# An antibody Fv against translation initiation factor IF-1

The starting design is an antibody Fv, a pair of heavy and light variable domains, modelled against translation initiation factor IF-1. Every structure here, and every gain, loss or tie, comes from computation rather than measurement.

Target: MSKKDVIELEGTIVEALPNAMFKVELENGHTILGHISGKMRMNYIKILPGDGVTVQISPYDLSRGRIVYRKKN

Starting design: VH: EVQLVESGGNLVQPGGSLRLSCEVSGFTVSSYAMSWVRQAPGQGLEWLSIIFASGKIKYAESVKDRFTISRPDSKNTLYLQMNSLRAEDTGTYFCARGMKGKVTDLDVWGQGTTVTVSS VL: DIQMTQSPSSLSASVGDRVTITCQASQDILLFLNWYQQKPGKAPKLLIYGASTLHTGVSSKFSGSGSGTHFTLTISSLQPEDIATYYCQQVLKLPTSFGGGTKVEIK

Predicted complex (target, then binder):
């Protein structure tokens, strides 16, 4: 069974993009294209520019990540 | 033409202070993340500090509370104020520009300015 | 903090040789790895970012590979202008950190 450890980084939503995608600036300064997790979608979590988020980074494509949490204000 | 030129390196006694300057041409300094990186004589590279385009600042623990990065936008210049200098701060200091969206990927460097901390 | 270990620390090779330099991270850094070239008396120059992406204007004689904790830089045919020290850098986390360097010389 092949599994990769998931690396999570904190980030800030910079911009909402078409097709439920988001531009996210990570704490390491890299900007990635993020999509919300199915769990967040099922719970109707809204994400706005300026929101703090936790992102799971793709081990195969550094330009992409999965948004798994939104921090409360 | 994109260019970074450091200045302000000098001989200073332990405990002293210096201010390094990095004059920027060919781009607006506030549009990019900018870093300071140093290199002790005969040694490797050590990242010291970054100021993001947003103005957010981060420091390496070795220089936190002693060094201050700044970039007053009216001058298109990056600064590093160095206080409480120690012998281990001796080295060549580079300013460097981060790539858009990859702020610690340093794609433009100055030629460096040399700081010597010695009694 | 993430430590980067380069090997060898120095090497000598003949003109035309293929040269391989390695870099190892103290923890998984995915593809968040850069390579720099620093010629004597000069500033570093970005060669490769994202482990394998060639920076604009850099010769295709340089190539990078690896992921996770083990990375390589390859110079396909060593020439006199390639005399330099080469550094890897992890960019997964701040503080970003560099390897100790590999000094490349010609016999």
């Amino acid at each position: 069974m092949s599994k990769k450890d998931v690396i999570e980084l904190e980030g800030t939503i910079v911009e909402a993009l078409p097709n439920a995608m988001f531009k996210v600036e990570l704490e390491n300064g890299h900007t990635i294209l993020g999509h919300i997790s199915g769990k967040m979608r099922m719970n109707y979590i809204k994400i706005l520019p300026g929101d703090g988020v936790t992102v799971q980074i793709s081990p195969y494509d550094l330009s992409r990540g999965r948004i798994v949490y939104r921090k409360k204000n | 033409e994109v260019q970074l030129v450091e200045s302000g390196g000098n001989l200073v006694q332990p405990g002293g202070s210096l201010r390094l300057s990095c004059e920027v041409s060919g781009f607006t300094v506030s549009s990019y993340a900018m870093s300071w990186v140093r290199q002790a004589p005969g040694q490797g590279l050590e990242w010291l500090s970054i100021i993001f385009a947003s103005g957010k600042i981060k420091y390496a623990e070795s220089v936190k509370d002693r060094f201050t990065i700044s970039r007053p936008d009216s001058k298109n210049t990056l600064y590093l104020q160095m206080n409480s200098l120690r012998a281990e701060d001796t080295g060549t200091y580079f300013c460097a520009r981060g790539m858009k969206g990859k702020v610690t990927d340093l794609d433009v460097w100055g030629q460096g300015t040399t700081v010597t901390v010695s009694s | 903090d993430i430590q980067m270990t380069q090997s060898p620390s120095s090497l000598s090779a003949s003109v035309g040789d293929r040269v391989t330099i390695t870099c190892q991270a103290s923890q998984d850094i995915l593809l968040f790895l850069n390579w720099y070239q620093q010629k004597p008396g000069k500033a570093p120059k970005l060669l490769i970012y994202g482990a394998s992406t060639l920076h604009t204007g850099v010769s295709s004689k340089f190539s990078g590979s690896g992921s996770g904790t083990h990375f390589t830089l390859t110079i396909s045919s060593l020439q006199p202008e390639d005399i330099a020290t080469y550094y890897c850098q992890q960019v997964l986390k701040l503080p970003t950190s560099f390897g100790g360097g590999t000094k490349v010389e010609i016999k």

Numbering is sequential along each chain, not by an antibody scheme.

The Fv sits on two neighbouring patches. CDR-L1 covers a largely hydrophobic one: light D28 lies against target I7, light L30 against target I7, I57, P59 and L62, and light L31 against target L62. Light F32 spans target I57, L62 and H30, reaching the second patch.

There, in CDR-H3, heavy G101 forms a backbone-to-backbone hydrogen bond with target T31, heavy K102 rests on target H30, and heavy V103 covers target G29. In CDR-L3, the backbones of light V91 and L92 hydrogen-bond to target N28, and light V91 also meets target H30.

Each candidate is built on, and compared with, the best design so far, called the parent.

## Candidate 1: heavy D105T

For heavy D105T, the prediction is weaker binding than the parent's. Both aspartate and threonine only graze target H30 from this CDR-H3 position, so the contacts do not explain the loss. The negative charge may help near a basic target, or the aspartate may support the loop's shape.

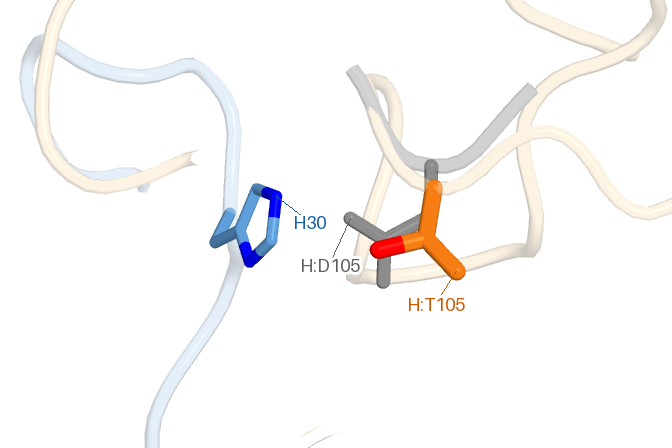
Heavy D105T near target H30, with the old side chain gray, the new one orange and target residues blue, as in all close-ups. Only one of the repeated predictions is pictured each time, with dashes for its possible hydrogen bonds; some don't hold up in repeat predictions, and the text doesn't count them.

## Candidate 2: light G50R

With light G50R, the predicted association deteriorates sharply. The CDR-L2 glycine has no stable contact with the target, and with arginine the complex cannot be placed reliably. A long, charged side chain may not fit here, though no dependable structure shows why.

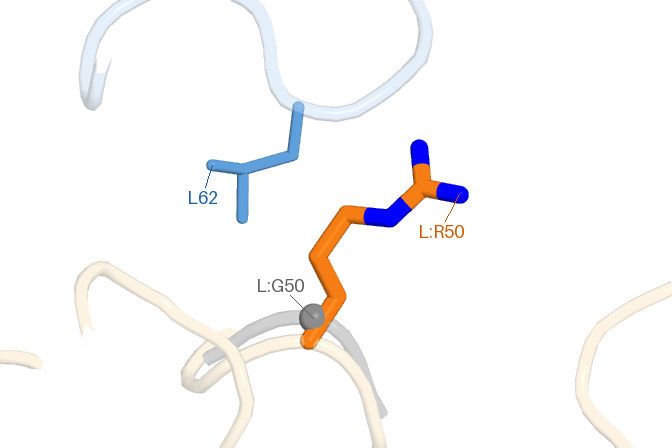
Light G50R with target L62.

## Candidate 3: heavy D105L + light L31I

With heavy D105L + light L31I in place, the Fv is expected to bind far worse. The pair removes the aspartate near target H30 and moves the branch point of the side chain touching target L62. The modelled arrangement becomes uncertain, and neither replacement can be blamed alone.

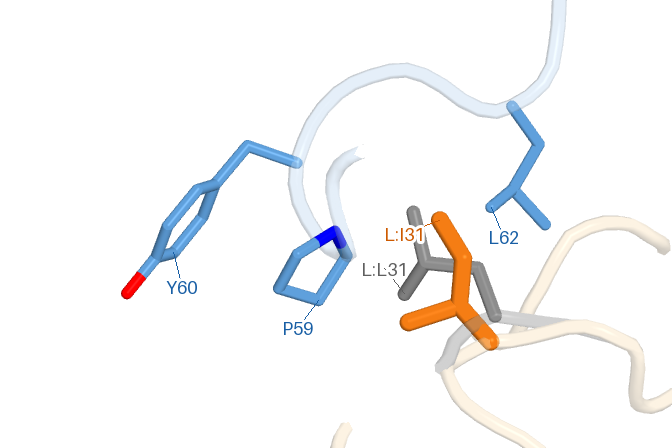
Light L31I with target P59, Y60 and L62.

## Candidate 4: light L31M

Carrying light L31M, the Fv roughly matches the parent in predicted binding. Methionine keeps leucine's contact with target L62, as suits a flexible, nonpolar side chain of similar size. Heavy F52 also comes to rest on target G29, without a net benefit. The parent keeps leucine.

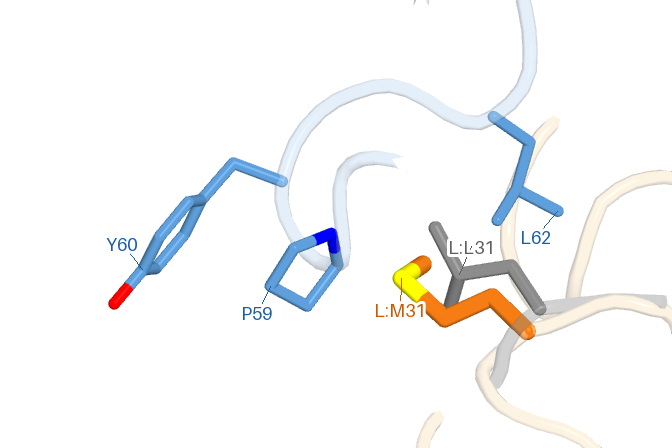
Light L31M with target P59, Y60 and L62.

## Candidate 5: heavy V103H

The computed call on heavy V103H is weakened binding. Histidine still covers target G29 and adds hydrogen bonding to its backbone, while the heavy F52 contact reappears. The extra contacts do not account for the decline. One possibility is that burying a larger, polar ring costs more than its bonds repay.

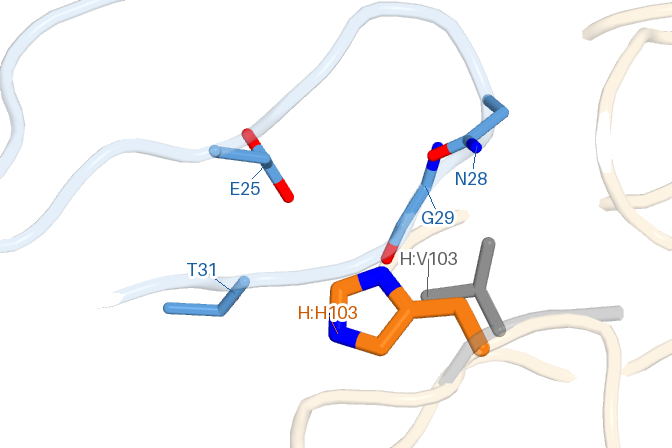
Heavy V103H with target E25, N28, G29 and T31.

## Candidate 6: light L31T + light L92M

With light L31T + light L92M, the modelled association worsens. Threonine trades the contact with target L62 for a hydrogen bond to the backbone of target P59. Methionine preserves the backbone bond to target N28, and heavy F52 meets target G29. Lost hydrophobic cover is a plausible cause, but the replacements are not tested separately.

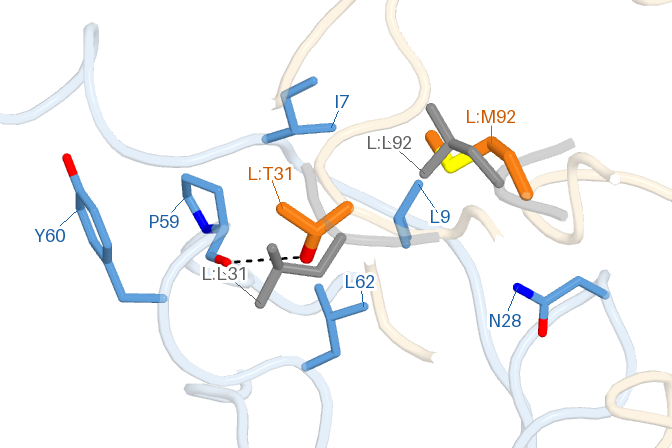
Light L31T + light L92M with target I7, L9, N28, P59, Y60 and L62.

## Candidate 7: heavy D105T + light V91S

Given heavy D105T + light V91S, the Fv is predicted to bind less well. Heavy T105 has no lasting target contact. The small serine only brushes target N28 and H30, where valine supplied a backbone bond and packing, although heavy F52 again reaches target G29. Heavy D105T is unfavorable by itself, so serine's share is unclear.

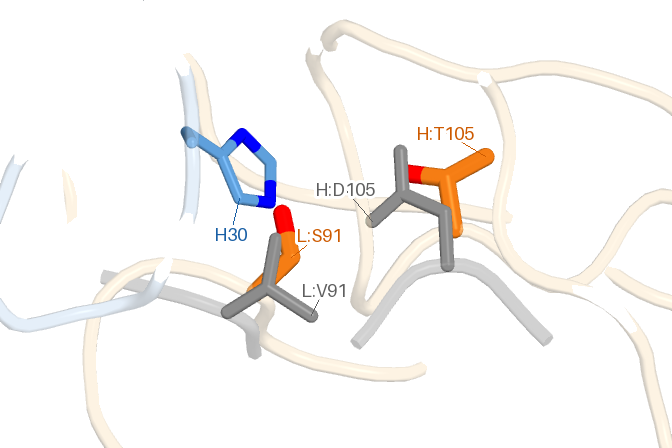
Light V91S + heavy D105T with target H30.

## Candidate 8: heavy G101R + heavy K102R

With heavy G101R + heavy K102R, the Fv underperforms the parent in predicted binding. The old contacts survive, and heavy R101 adds packing against target T31. Heavy T104 now hydrogen-bonds to target H30, light L94 touches target N28, and heavy F52 touches target G29. These gains leave the result unexplained, though added positive charge may suit this basic target poorly.

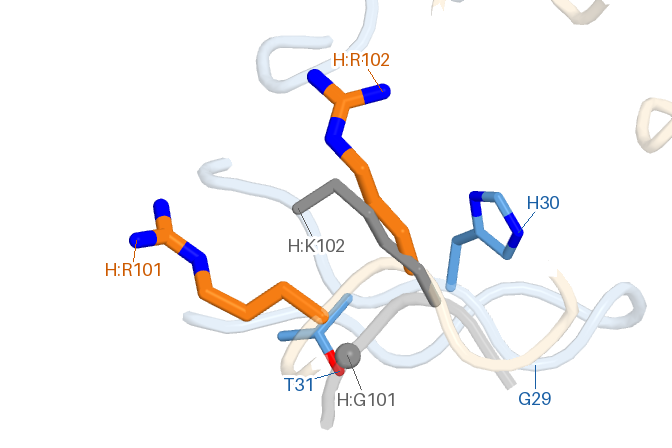
Heavy G101R + heavy K102R with target G29, H30 and T31.

## Candidate 9: heavy D105K + light D28L

For heavy D105K + light D28L, the estimate is reduced affinity. Leucine keeps the contact with target I7, lysine stays clear of the target, and light V91 loses its packing against target H30. Both replacements remove a negative charge, which may matter alongside that lost contact.

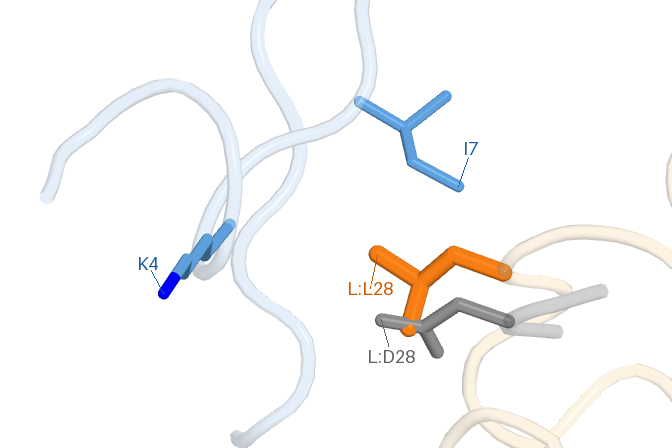
Light D28L with target K4 and I7.

## Candidate 10: light L31F

With light L31F, the computed association falls off steeply. Leucine rests against target L62, whereas phenylalanine leaves the Fv without a trustworthy placement. Hydrophobicity alone appears insufficient here, and the rigid ring may be the wrong shape.

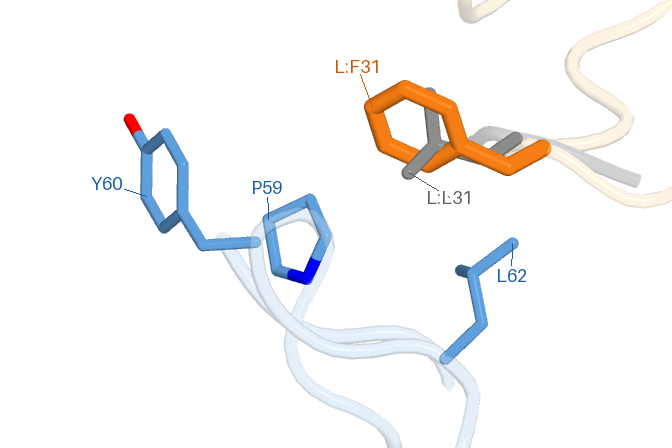
Light L31F with target P59, Y60 and L62.

## Candidate 11: heavy G101D + light D28E

With heavy G101D + light D28E in place, the Fv is expected to bind better. Aspartate keeps the backbone bond to target T31 and adds packing against it, while the longer glutamate stays on target I7. Heavy F52 meets target G29, as it also does in weaker candidates.

Arginine at heavy 101 makes the same contacts in a losing pair, which hints that charge matters, although neither pair isolates that position. This candidate becomes the parent.

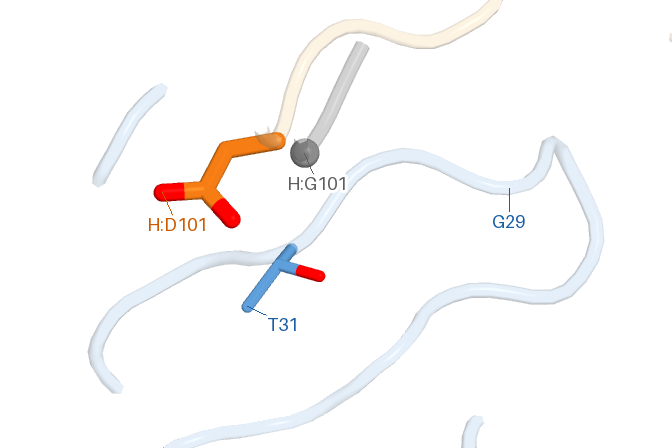
Heavy G101D with target G29 and T31.

## Candidate 12: light L31Y

Carrying light L31Y, the Fv falls behind the new parent in predicted binding. Tyrosine keeps the contact with target L62 and extends to target P59, so lost contact is not the explanation. As with phenylalanine, an aromatic ring seems to fit less well than leucine.

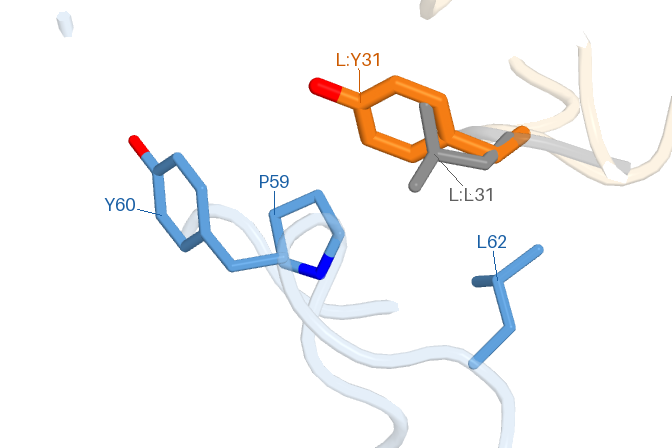
Light L31Y with target P59, Y60 and L62.

## Candidate 13: heavy K102P

The computed call on heavy K102P is improved binding. Lysine lies against target H30, whereas proline lies against target N28. Neighbouring heavy D101 now packs against and hydrogen-bonds to target H30. It gives up its packing and backbone-to-backbone bond with target T31, bonding to that backbone through its side chain instead. The heavy F52 contact disappears.

Proline restricts the backbone and removes a positive charge, and either effect could help the aspartate engage the histidine. This candidate becomes the parent.

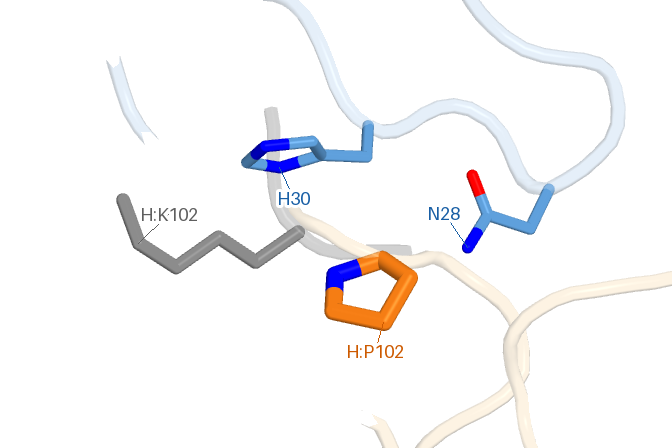
Heavy K102P with target N28 and H30.

## Candidate 14: heavy K100Q + light V91T

With heavy K100Q + light V91T, the predicted association improves. Glutamine, like lysine, only skims target G29, and threonine keeps valine's branched shape and backbone bond to target N28. Heavy V103 regains its packing against target G29. That contact or the reduced positive charge may contribute, but the credit belongs to the pair. Both are carried forward.

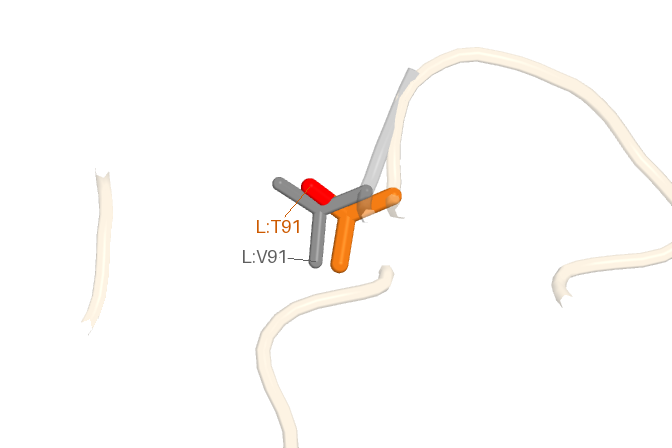
Light V91T, with no target residue close enough to be drawn.

## Candidate 15: light L94I

With light L94I in place, the Fv is expected to bind about as well as the parent. Isoleucine retains the backbone bond to target E27 and adds packing there, while heavy V103 loses its contact with target G29. The two may offset each other, and the parent keeps leucine.

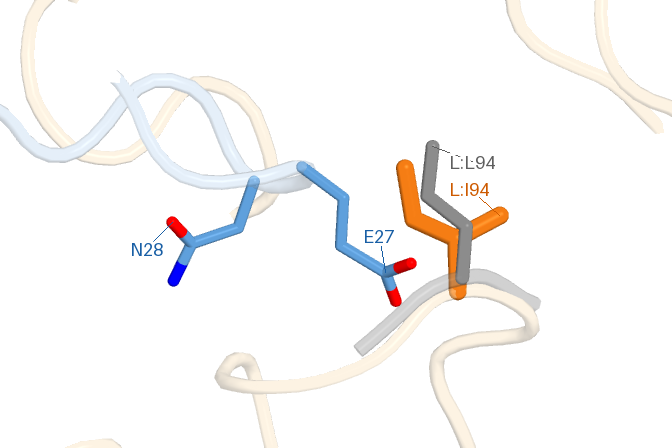
Light L94I with target E27 and N28.

## The resulting design

Candidate 14 is the best overall, combining heavy K100Q + G101D + K102P with light D28E + V91T. Its predicted binding is far better than the starting design's, and its interface is modelled with confidence.

Final design: VH: EVQLVESGGNLVQPGGSLRLSCEVSGFTVSSYAMSWVRQAPGQGLEWLSIIFASGKIKYAESVKDRFTISRPDSKNTLYLQMNSLRAEDTGTYFCARGMQDPVTDLDVWGQGTTVTVSS VL: DIQMTQSPSSLSASVGDRVTITCQASQEILLFLNWYQQKPGKAPKLLIYGASTLHTGVSSKFSGSGSGTHFTLTISSLQPEDIATYYCQQTLKLPTSFGGGTKVEIK

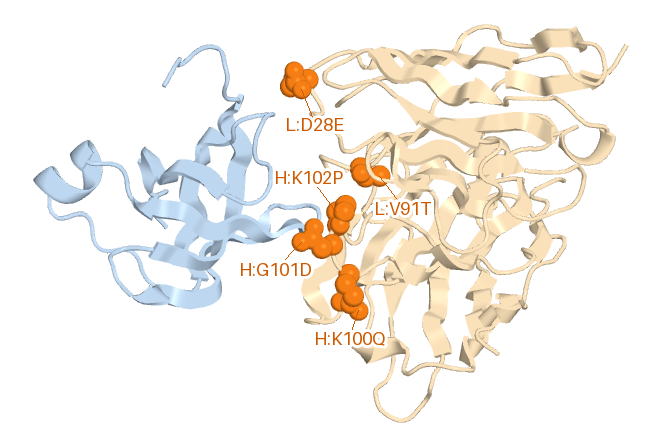
The whole final complex, with the target pale blue, the binder pale orange and side chains that differ from the start as orange spheres.

## What this target wants from a binder

The predictions favor nonpolar cover over target I7, P59 and L62, supplied by light L30, L31 and F32, with acidic light E28 alongside. Light 31 does best with leucine or methionine. Aromatic rings fare worse there, as do the pairs containing isoleucine or threonine.

Along target E27 to T31, they favor backbone hydrogen bonds and compact side chains. Heavy D101 engages target H30 and T31, heavy P102 rests on target N28, and heavy V103 bonds to the backbone of target N28 while covering target G29. The backbones of light T91 and L92 hold target N28, and that of light L94 holds target E27. Light L92 also reaches target L9.

The predictions favor keeping heavy D105 and light G50, and avoiding histidine at heavy 103. Every candidate that adds positive charge fares worse and every improvement lowers the net charge, though paired replacements make this a trend rather than a proven cause. Extra contacts alone are a poor guide to predicted affinity.